# Nanobody design review: a PadR-family transcriptional regulator

Target, a bacterial PadR-family regulator or one domain of it: MFAKDSGLLQGTLELLVLKTLSWGPMHGYGIASWIETATGDVLRVEEGSLYPALYRMTRKGWITGAWGTSENNRKAKFYALTPDGRREYQEQTTGWQRFAAAVNQAVTSTTAPSWAR

Starting nanobody: QVQLVESGGGSVQAGGSLRLSCAASGSVSSVKVVGWFRQAPGKEREGVAALYIIFGIPYYANSVKGRFTVSLDNAKNTVYLQMNSLKPEDTALYYCAAGKSLSGFLGNLSAVDYWGQGTQVTVSA

Predicted complex (target, then binder):
């Protein structure tokens, strides 16, 4: 049976959260909204995936939370990148870029393996 | 209301340093984020650095990371921007800015509630 769900890998969601917070603090709904918009709605971010990721990232010391007031004058828990989180964002971005380049190199290769000649 | 008055601008050669100051007065307890924006001739005003007070964590535009440092002396209600390794493209009118909300400060001029009048920084080649 071919699966039709978009399926977010845990590490991919964490990287996108780090990316969102690299511009400034944001509450959970704002993080989800940015990820969905930035990916053209290809990636769907559900509360069942997002908030466990925020919890894990907080425990790892990558982000920290505090209550504040949004632009809508509503109370919300905002998350911000810590110094460790900014370092982690840089590392994960570099790792992703290397991985994506490697996958693209293989997929676009026109060099057949020896067994297919 | 919050009043912001910048100082410390001037002319330096490329590679030089300047420190900008911004004295805040008035209802400063309402301020949740402080920072700096800049506007070069013929360009749009852009965010440079922000300090989110409750977190104590600074944010910077990519073009200035590692060269500029934003800080706050809470006792003096004064925001600083230490600018090192200055480049000609850093030439601009620098504005102190403050916001009452944690949302969208550097990337959104509409999120800024209070502006200073600006101080000129000129970096010659």
């Amino acid at each position: 049976m071919f699966a039709k769900d978009s399926g977010l890998l845990q590490g991919t969601l964490e990287l996108l959260v780090l990316k969102t917070l690299s511009w400034g603090p944001m509450h959970g709904y704002g993080i989800a909204s940015w990820i969905e918009t930035a990916t053209g709605d290809v990636l769907r971010v559900e509360e069942g995936s997002l908030y466990p990721a925020l919890y894990r990232m907080t425990r790892k010391g990558w982000i920290t939370g505090a209550w504040g007031t949004s632009e809508n004058n509503r109370k919300a828990k905002f998350y911000a990148l810590t110094p460790d989180g900014r370092r982690e964002y840089q590392e994960q971005t570099t790792g992703w870029q290397r991985f994506a380049a490697a996958v693209n190199q293989a997929v676009t290769s026109t060099t057949a393996p020896s067994w297919a000649r | 209301q919050v009043q912001l008055v910048e100082s410390g601008g001037g002319s330096v050669q490329a590679g030089g340093s300047l420190r900008l100051s911004c004295a805040a007065s008035g209802s400063v307890s309402s301020v949740k984020v402080v920072g700096w924006f800049r506007q070069a001739p013929g360009k749009e005003r852009e965010g440079v650095a922000a300090l989110y007070i409750i977190f104590g964590i600074p944010y910077y535009a990519n073009s200035v990371k590692g060269r500029f440092t934003v800080s706050l002396d809470n006792a003096k209600n004064t925001v600083y921007l230490q600018m090192n390794s200055l480049k000609p493209e850093d030439t601009a009118l620098y504005y102190c800015a403050a916001g009452k909300s944690l949302s969208g400060f550097l990337g959104n001029l509409s999120a800024v509630d209070y502006w200073g009048q600006g101080t000129q920084v000129t970096v010659s080649a």

The target site comprised a helix end and loop (L21–H27), a strand and its continuation (T64–E71), a second strand region (F78–T82) and helical R86. Numbering is sequential along each chain, without an antibody scheme, and all edits are to the binder. Every structure, gain and loss described here was computed, not measured.

## 1. CDR3 positions 102 and 103

With L102→E and S103→T, the variant outperformed the start in silico and became the working design. The start had no reliable pose. Now E102 packed against target G68, T69 and F78 and formed a backbone-to-backbone hydrogen bond with T69, while T103 grazed target M26, T69–E71 and F78. Pairing with an exposed strand edge may have positioned CDR3, though neither edit was isolated.

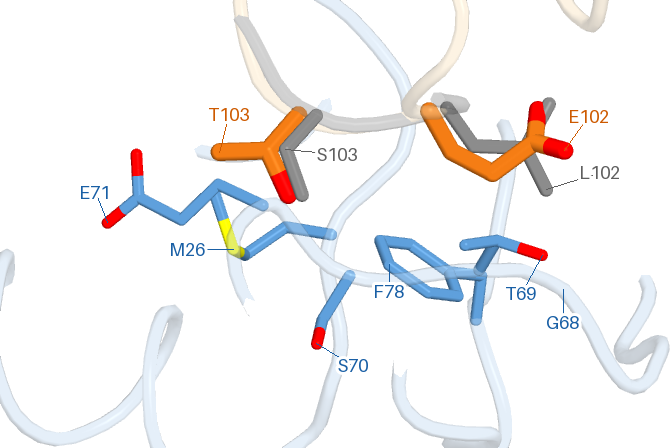
L102→E and S103→T near target M26, G68–E71 and F78, with old side chains gray, new ones orange and target residues blue. Here and below, any dashes link polar atoms that lie close in one sampled model; the discussion ignores those that don't recur across predictions.

## 2. CDR2 with position 101

Y52→F, F55→M, Y59→D and S101→D underperformed heavily in silico, leaving no dependable pose. Y52 had rested on target P25, and F55 on P25, T64–A66 and F78–A80. Y59 had covered target S22–P25 and hydrogen-bonded to the L21 backbone, while S101 bonded to the target's T69–E71 backbone. Aspartate cannot donate side-chain hydrogen bonds as those hydroxyls can, which may have contributed.

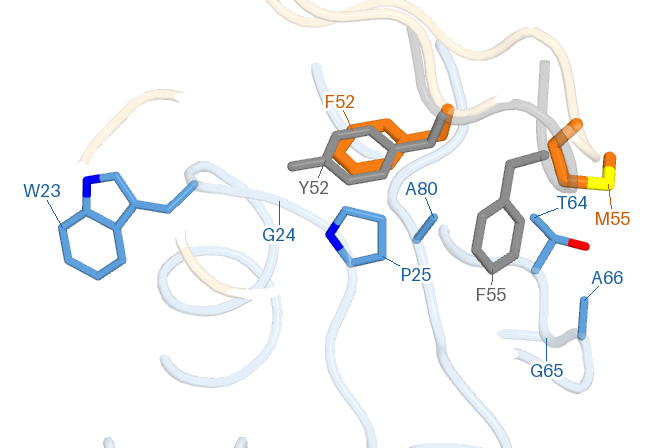
F55→M and Y52→F overlaid on the earlier pose, near target P25, T64–A66 and A80.

## 3. Positions 52, 59, 101 and 103

The combination Y52→A, Y59→E, S101→N and T103→A underperformed the working design by a wide margin in silico. Its placement became uncertain. Both tyrosine rings that had lain against target P25 were gone, and proline packs well against aromatic faces, so lost packing was a plausible cause.

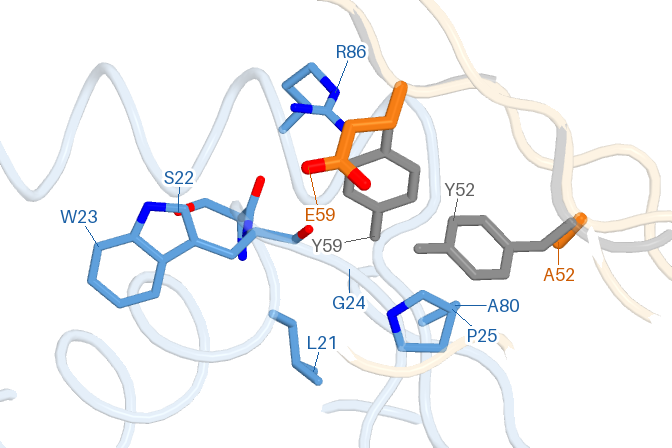
Y59→E and Y52→A overlaid on the earlier pose, near target L21–P25 and R86.

## 4. Positions 102 and 103 again

E102→N with T103→L underperformed in silico. N102 kept the backbone pairing with target T69 and added a side-chain bond to that backbone, but no longer packed on G68 or T69. L103 settled against target M26, E71 and F78. Meanwhile binder S101 lost its bonds to the target's S70 and E71 backbone. These losses may have outweighed the new packing.

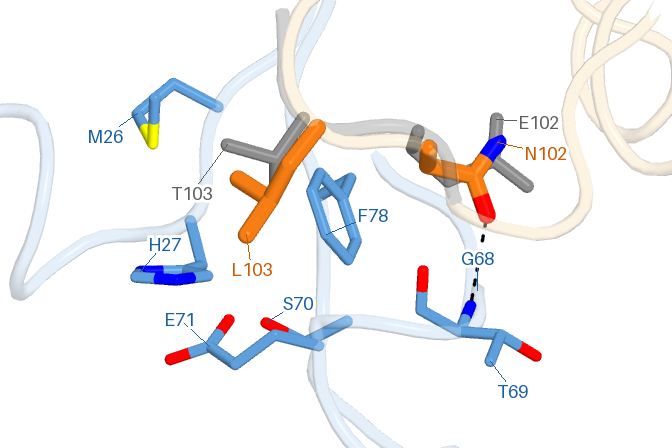
E102→N and T103→L near target M26, G68–E71 and F78.

## 5. CDR2 positions 54 and 59

Carrying I54→N and Y59→R, the nanobody underperformed sharply in silico and could not be placed reliably. I54 had packed on target A66, a small nonpolar partner for a polar amide. Arginine could have suited Y59's niche poorly, lacking its ring and bringing positive charge near target R86.

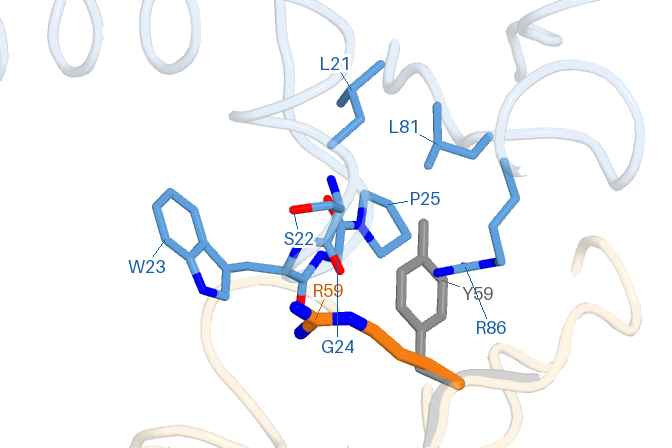
Y59→R overlaid on the earlier pose, near target L21–P25, L81 and R86.

## 6. CDR2 positions 54 and 58

I54→A and P58→K together underperformed in silico, although a pose remained. A54 lost steady contact with target A66, and K58, like the proline, only brushed target R86. Binder E102 traded packing on target T69 for a bond to its backbone, and binder K32 came near target K75. That like-charge approach, or losing proline's rigidity, might have been costly.

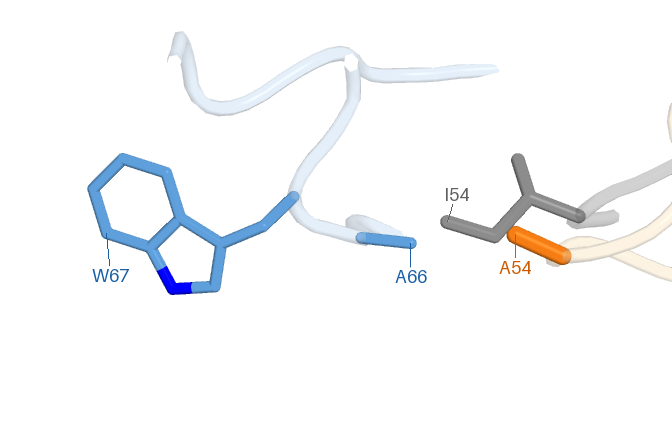
I54→A near target A66 and W67.

## 7. Positions 57, 59, 100 and 103

In silico, I57→V, Y59→V, K100→L and T103→V underperformed greatly, with no credible pose. I57, K100 and T103 had made only glancing contacts. The likeliest loss was therefore Y59, since valine could neither cover target S22–P25 nor bond to L21 through its side chain.

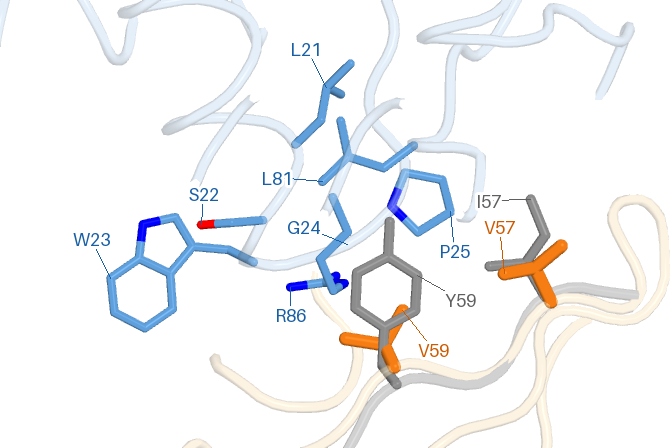
Y59→V and I57→V near target L21–P25, L81 and R86.

## 8. Positions 33 and 100

V33→A in CDR1 and K100→L in CDR3 underperformed in silico, and the pose became unreliable. V33 had made no steady target contact and K100 had just grazed target T69, so the contacts did not explain the result.

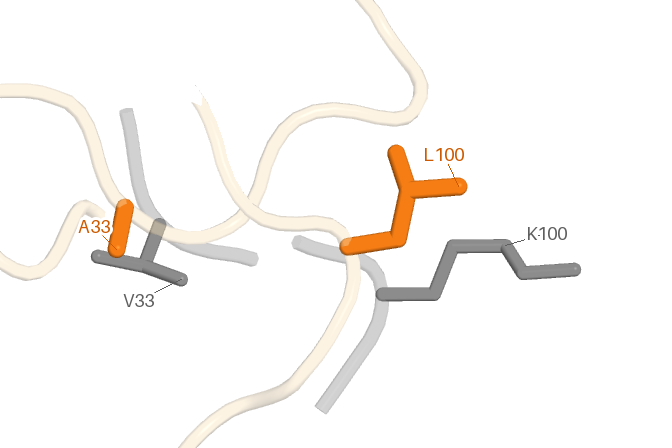
K100→L and V33→A, with no target residue close enough to draw.

## 9. CDR2 with position 102

A variant with Y52→E, F55→M, Y59→R and E102→W underperformed severely in silico. No pose was well defined. The aromatic side chains around target P25 had all become flexible ones, some charged, and tryptophan may have been too bulky where E102 lay against target G68 and F78.

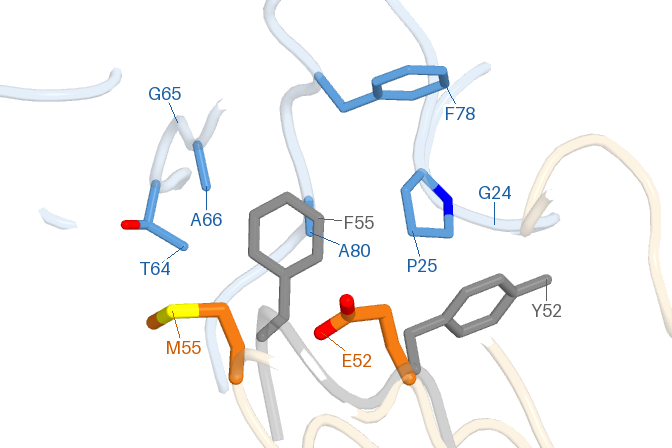
F55→M and Y52→E overlaid on the earlier pose, near target P25, T64–A66, F78 and A80.

## 10. Across CDR2

Y52→W, I54→L, F55→S and Y59→G also underperformed by far in silico, without a settled pose. Serine and glycine probably left the target's P25 and A80 region uncovered. Those accompanying losses obscured whether W52 could fit on target P25, or L54 on A66.

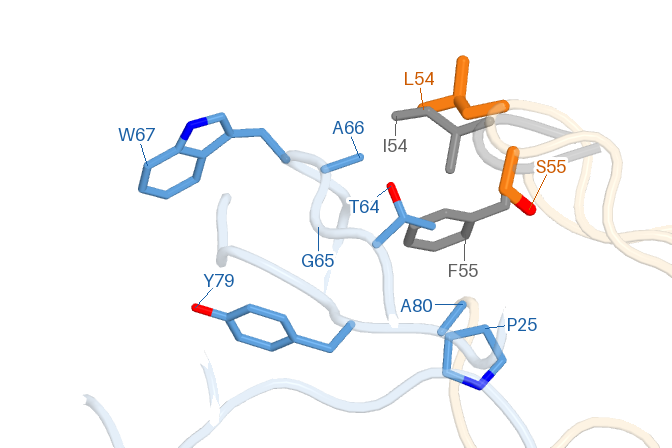
F55→S and I54→L overlaid on the earlier pose, near target P25, T64–W67 and A80.

## 11. CDR2 positions 55 and 57

The pair F55→L and I57→P underperformed drastically in silico and had no trustworthy pose. F55 had packed broadly across the target strands, whereas I57 had only skimmed target T64, A80 and L81. Leucine retained nonpolar character, but proline restricts the backbone and removes an amide hydrogen, so it may have distorted CDR2.

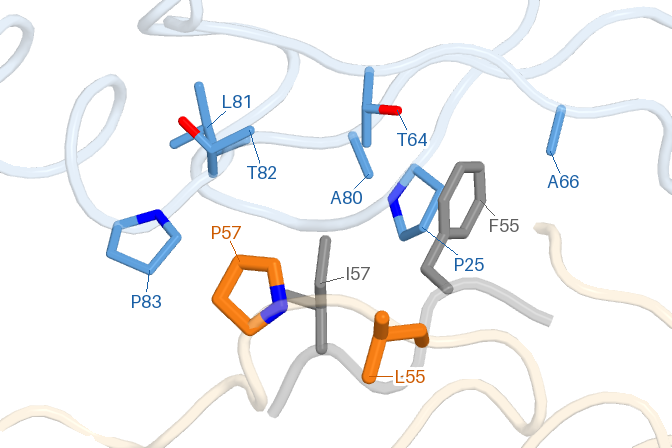
F55→L and I57→P overlaid on the earlier pose, near target P25, T64, A66 and A80–P83.

## 12. Positions 52, 57, 59 and 102

With Y52→R, I57→L, Y59→T and E102→D came a large underperformance in silico and an undefined pose. Threonine kept a hydroxyl, but probably lacked Y59's reach to the target L21 backbone. The ring at 52 also left target P25, and the acid at 102 was shortened beside target F78.

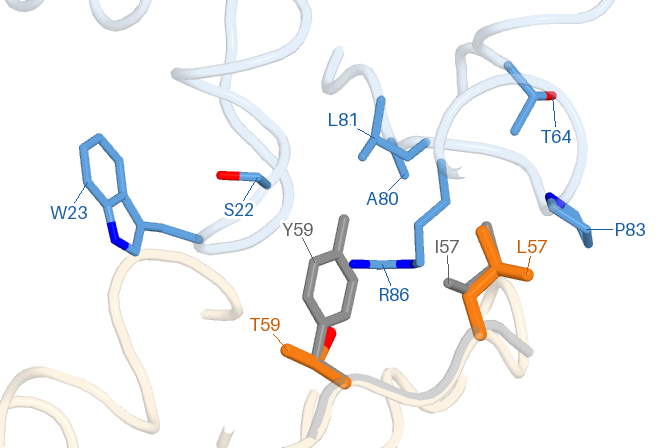
Y59→T and I57→L overlaid on the earlier pose, near target S22, W23, T64, A80 and R86.

## 13. Positions 59 and 103

Y59→G plus T103→V underperformed steeply in silico, again without a reliable pose. Valine roughly preserved the shape of the lightly engaged T103. Glycine erased the side chain lying along target S22–P25, making position 59 the stronger suspect.

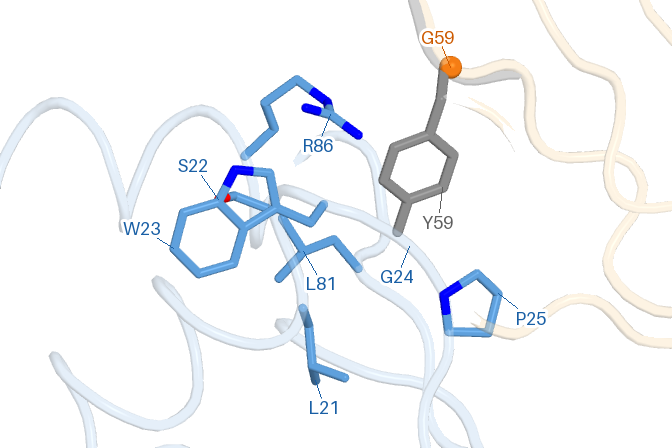
Y59→G overlaid on the earlier pose, near target L21–P25, L81 and R86.

## 14. CDR1 and CDR2

K32→S, I54→A, F55→L and G56→D outperformed the working design in silico and were all carried forward. S32 still grazed target T69, A54 brushed target A66 and W67, and D56 made no steady contact. L55 kept the phenylalanine's partners except target Y79.

Binder I57 now packed on target T64 and A80, and Y59 reached A80 too, although E102 lost its packing on target T69. Smaller side chains may have let CDR2 sit closer. A54 and L55 had each appeared in an underperforming variant, so their value seemed to depend on the accompanying edits.

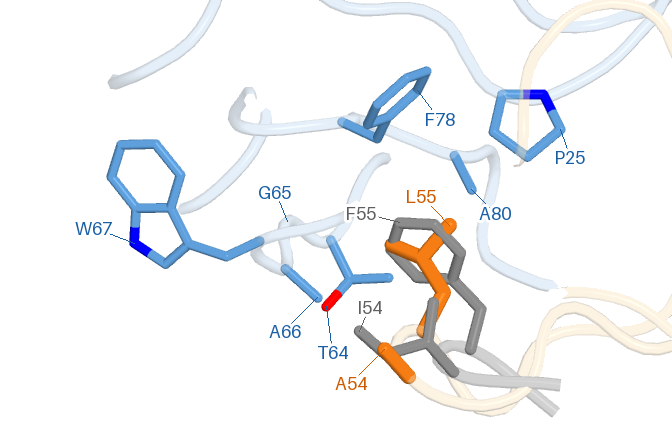
F55→L and I54→A near target P25, T64–W67, F78 and A80.

## 15. Positions 59 and 103 again

Against the new working design, Y59→F and T103→S underperformed heavily in silico, and the pose was no longer dependable. Y59 had been bonding to the backbone of target L21 and L81, while T103 packed on target E71. Phenylalanine kept the ring without the hydroxyl, suggesting that packing alone was insufficient, though the edit was not isolated.

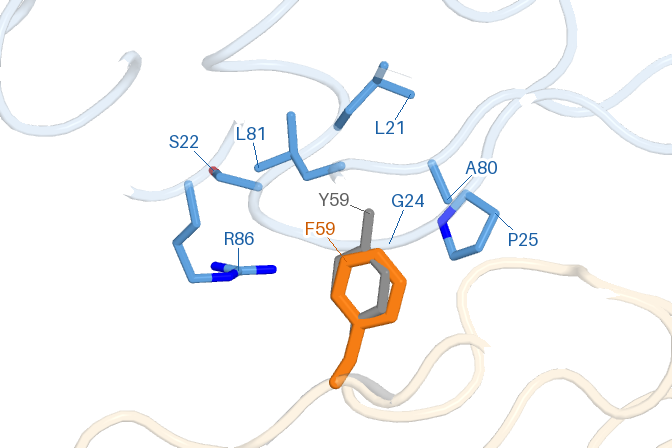
Y59→F overlaid on the earlier pose, near target L21, P25, A80, L81 and R86.

## 16. Positions 55, 59, 101 and 102

L55→V, Y59→H, S101→Y and E102→Q underperformed by a large margin in silico, with no clear placement. Histidine can hydrogen-bond but is shorter than tyrosine, so it may have missed target L21 and L81. Valine offered less reach across target P25 and F78, and tyrosine could have crowded the target T69–E71 backbone that S101 had engaged.

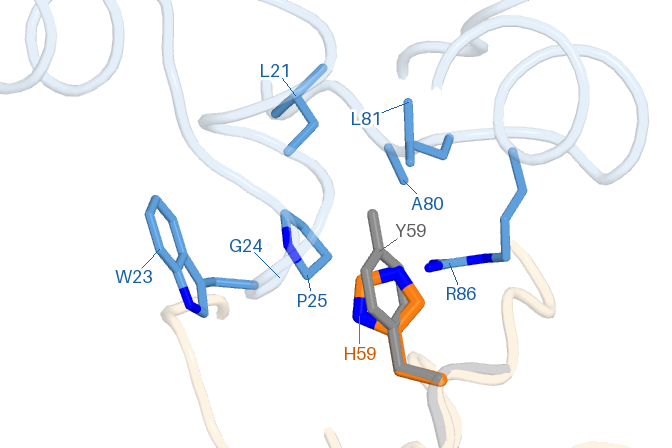
Y59→H overlaid on the earlier pose, near target L21, W23–P25, L81 and R86.

## 17. Positions 55 and 103

L55→F with T103→S underperformed in silico. F55 regained target Y79, and S103 added a hydrogen bond to target E71. However, binder I57 lost its packing on target T64 and A80, and Y59 lost A80. This reversal of trial 14's gains suggested that the larger ring held CDR2 away. Because S103 permitted a pose here, suspicion in trial 15 fell further on the missing Y59 hydroxyl.

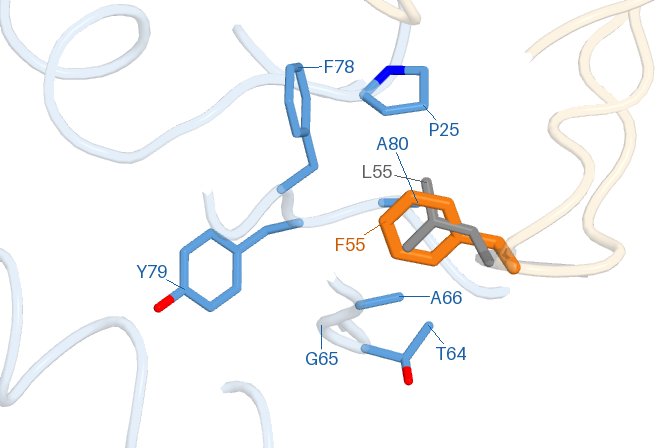
L55→F near target P25, T64–A66 and F78–A80.

## 18. Positions 32 and 103

S32→R and T103→Y outperformed the working design in silico, and both were kept. Where serine had grazed target T69, R32 hydrogen-bonded to the target W67 backbone. Y103 extended the packing from target E71 to M26 and F78, good partners for an aromatic ring. Binder S101 gained packing on target T69, while E102 lost its backbone pairing there but kept a side-chain bond. Either edit could have driven the gain.

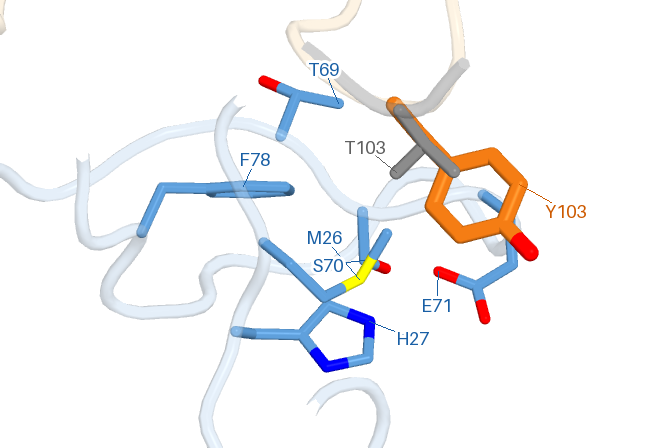
T103→Y near target M26, H27, T69–E71 and F78.

## What this target wants from a binder

The best design, from trial 18: QVQLVESGGGSVQAGGSLRLSCAASGSVSSVRVVGWFRQAPGKEREGVAALYIALDIPYYANSVKGRFTVSLDNAKNTVYLQMNSLKPEDTALYYCAAGKSEYGFLGNLSAVDYWGQGTQVTVSA

It far outperformed the start in silico and had a confidently predicted interface, carrying K32→R, I54→A, F55→L, G56→D, L102→E and S103→Y.

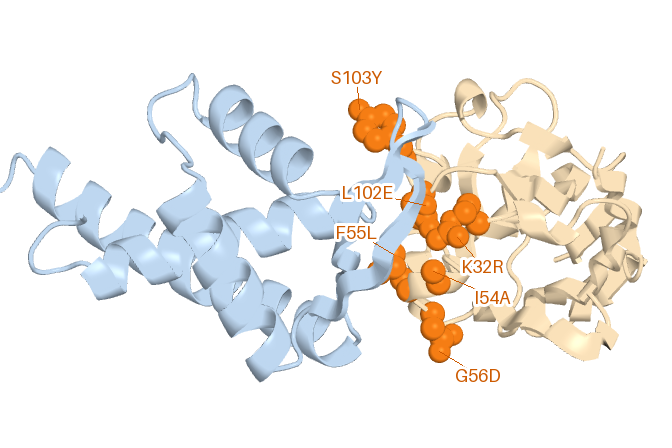
The final complex, with the target pale blue, the binder pale orange and side chains differing from the start as orange spheres.

The predictions favored a CDR2 built around Y59, with its ring against target W23–P25, A80 and R86 and its hydroxyl bonded to the L21 and L81 backbone. Beside it they favored aromatic Y52 on target P25, a medium-sized nonpolar L55 across the strands, and I57 against target T64, A80 and T82.

Along the target's W67–E71 stretch, they favored side chains that bond to exposed backbone: long R32 at W67, and small S101 and acidic E102 at T69. Aromatic Y103 covered target M26, E71 and F78. Binder framework K65 remained near target R86, an untested like-charge pairing.

The predictions argued most consistently against replacing Y59, as every variant that did so lost its pose. Proline at 57, replacements for Y52 or S101, and restoring F55 to the trimmed loop also looked unfavorable. Every trial combined edits, so these single-position preferences remain inferences.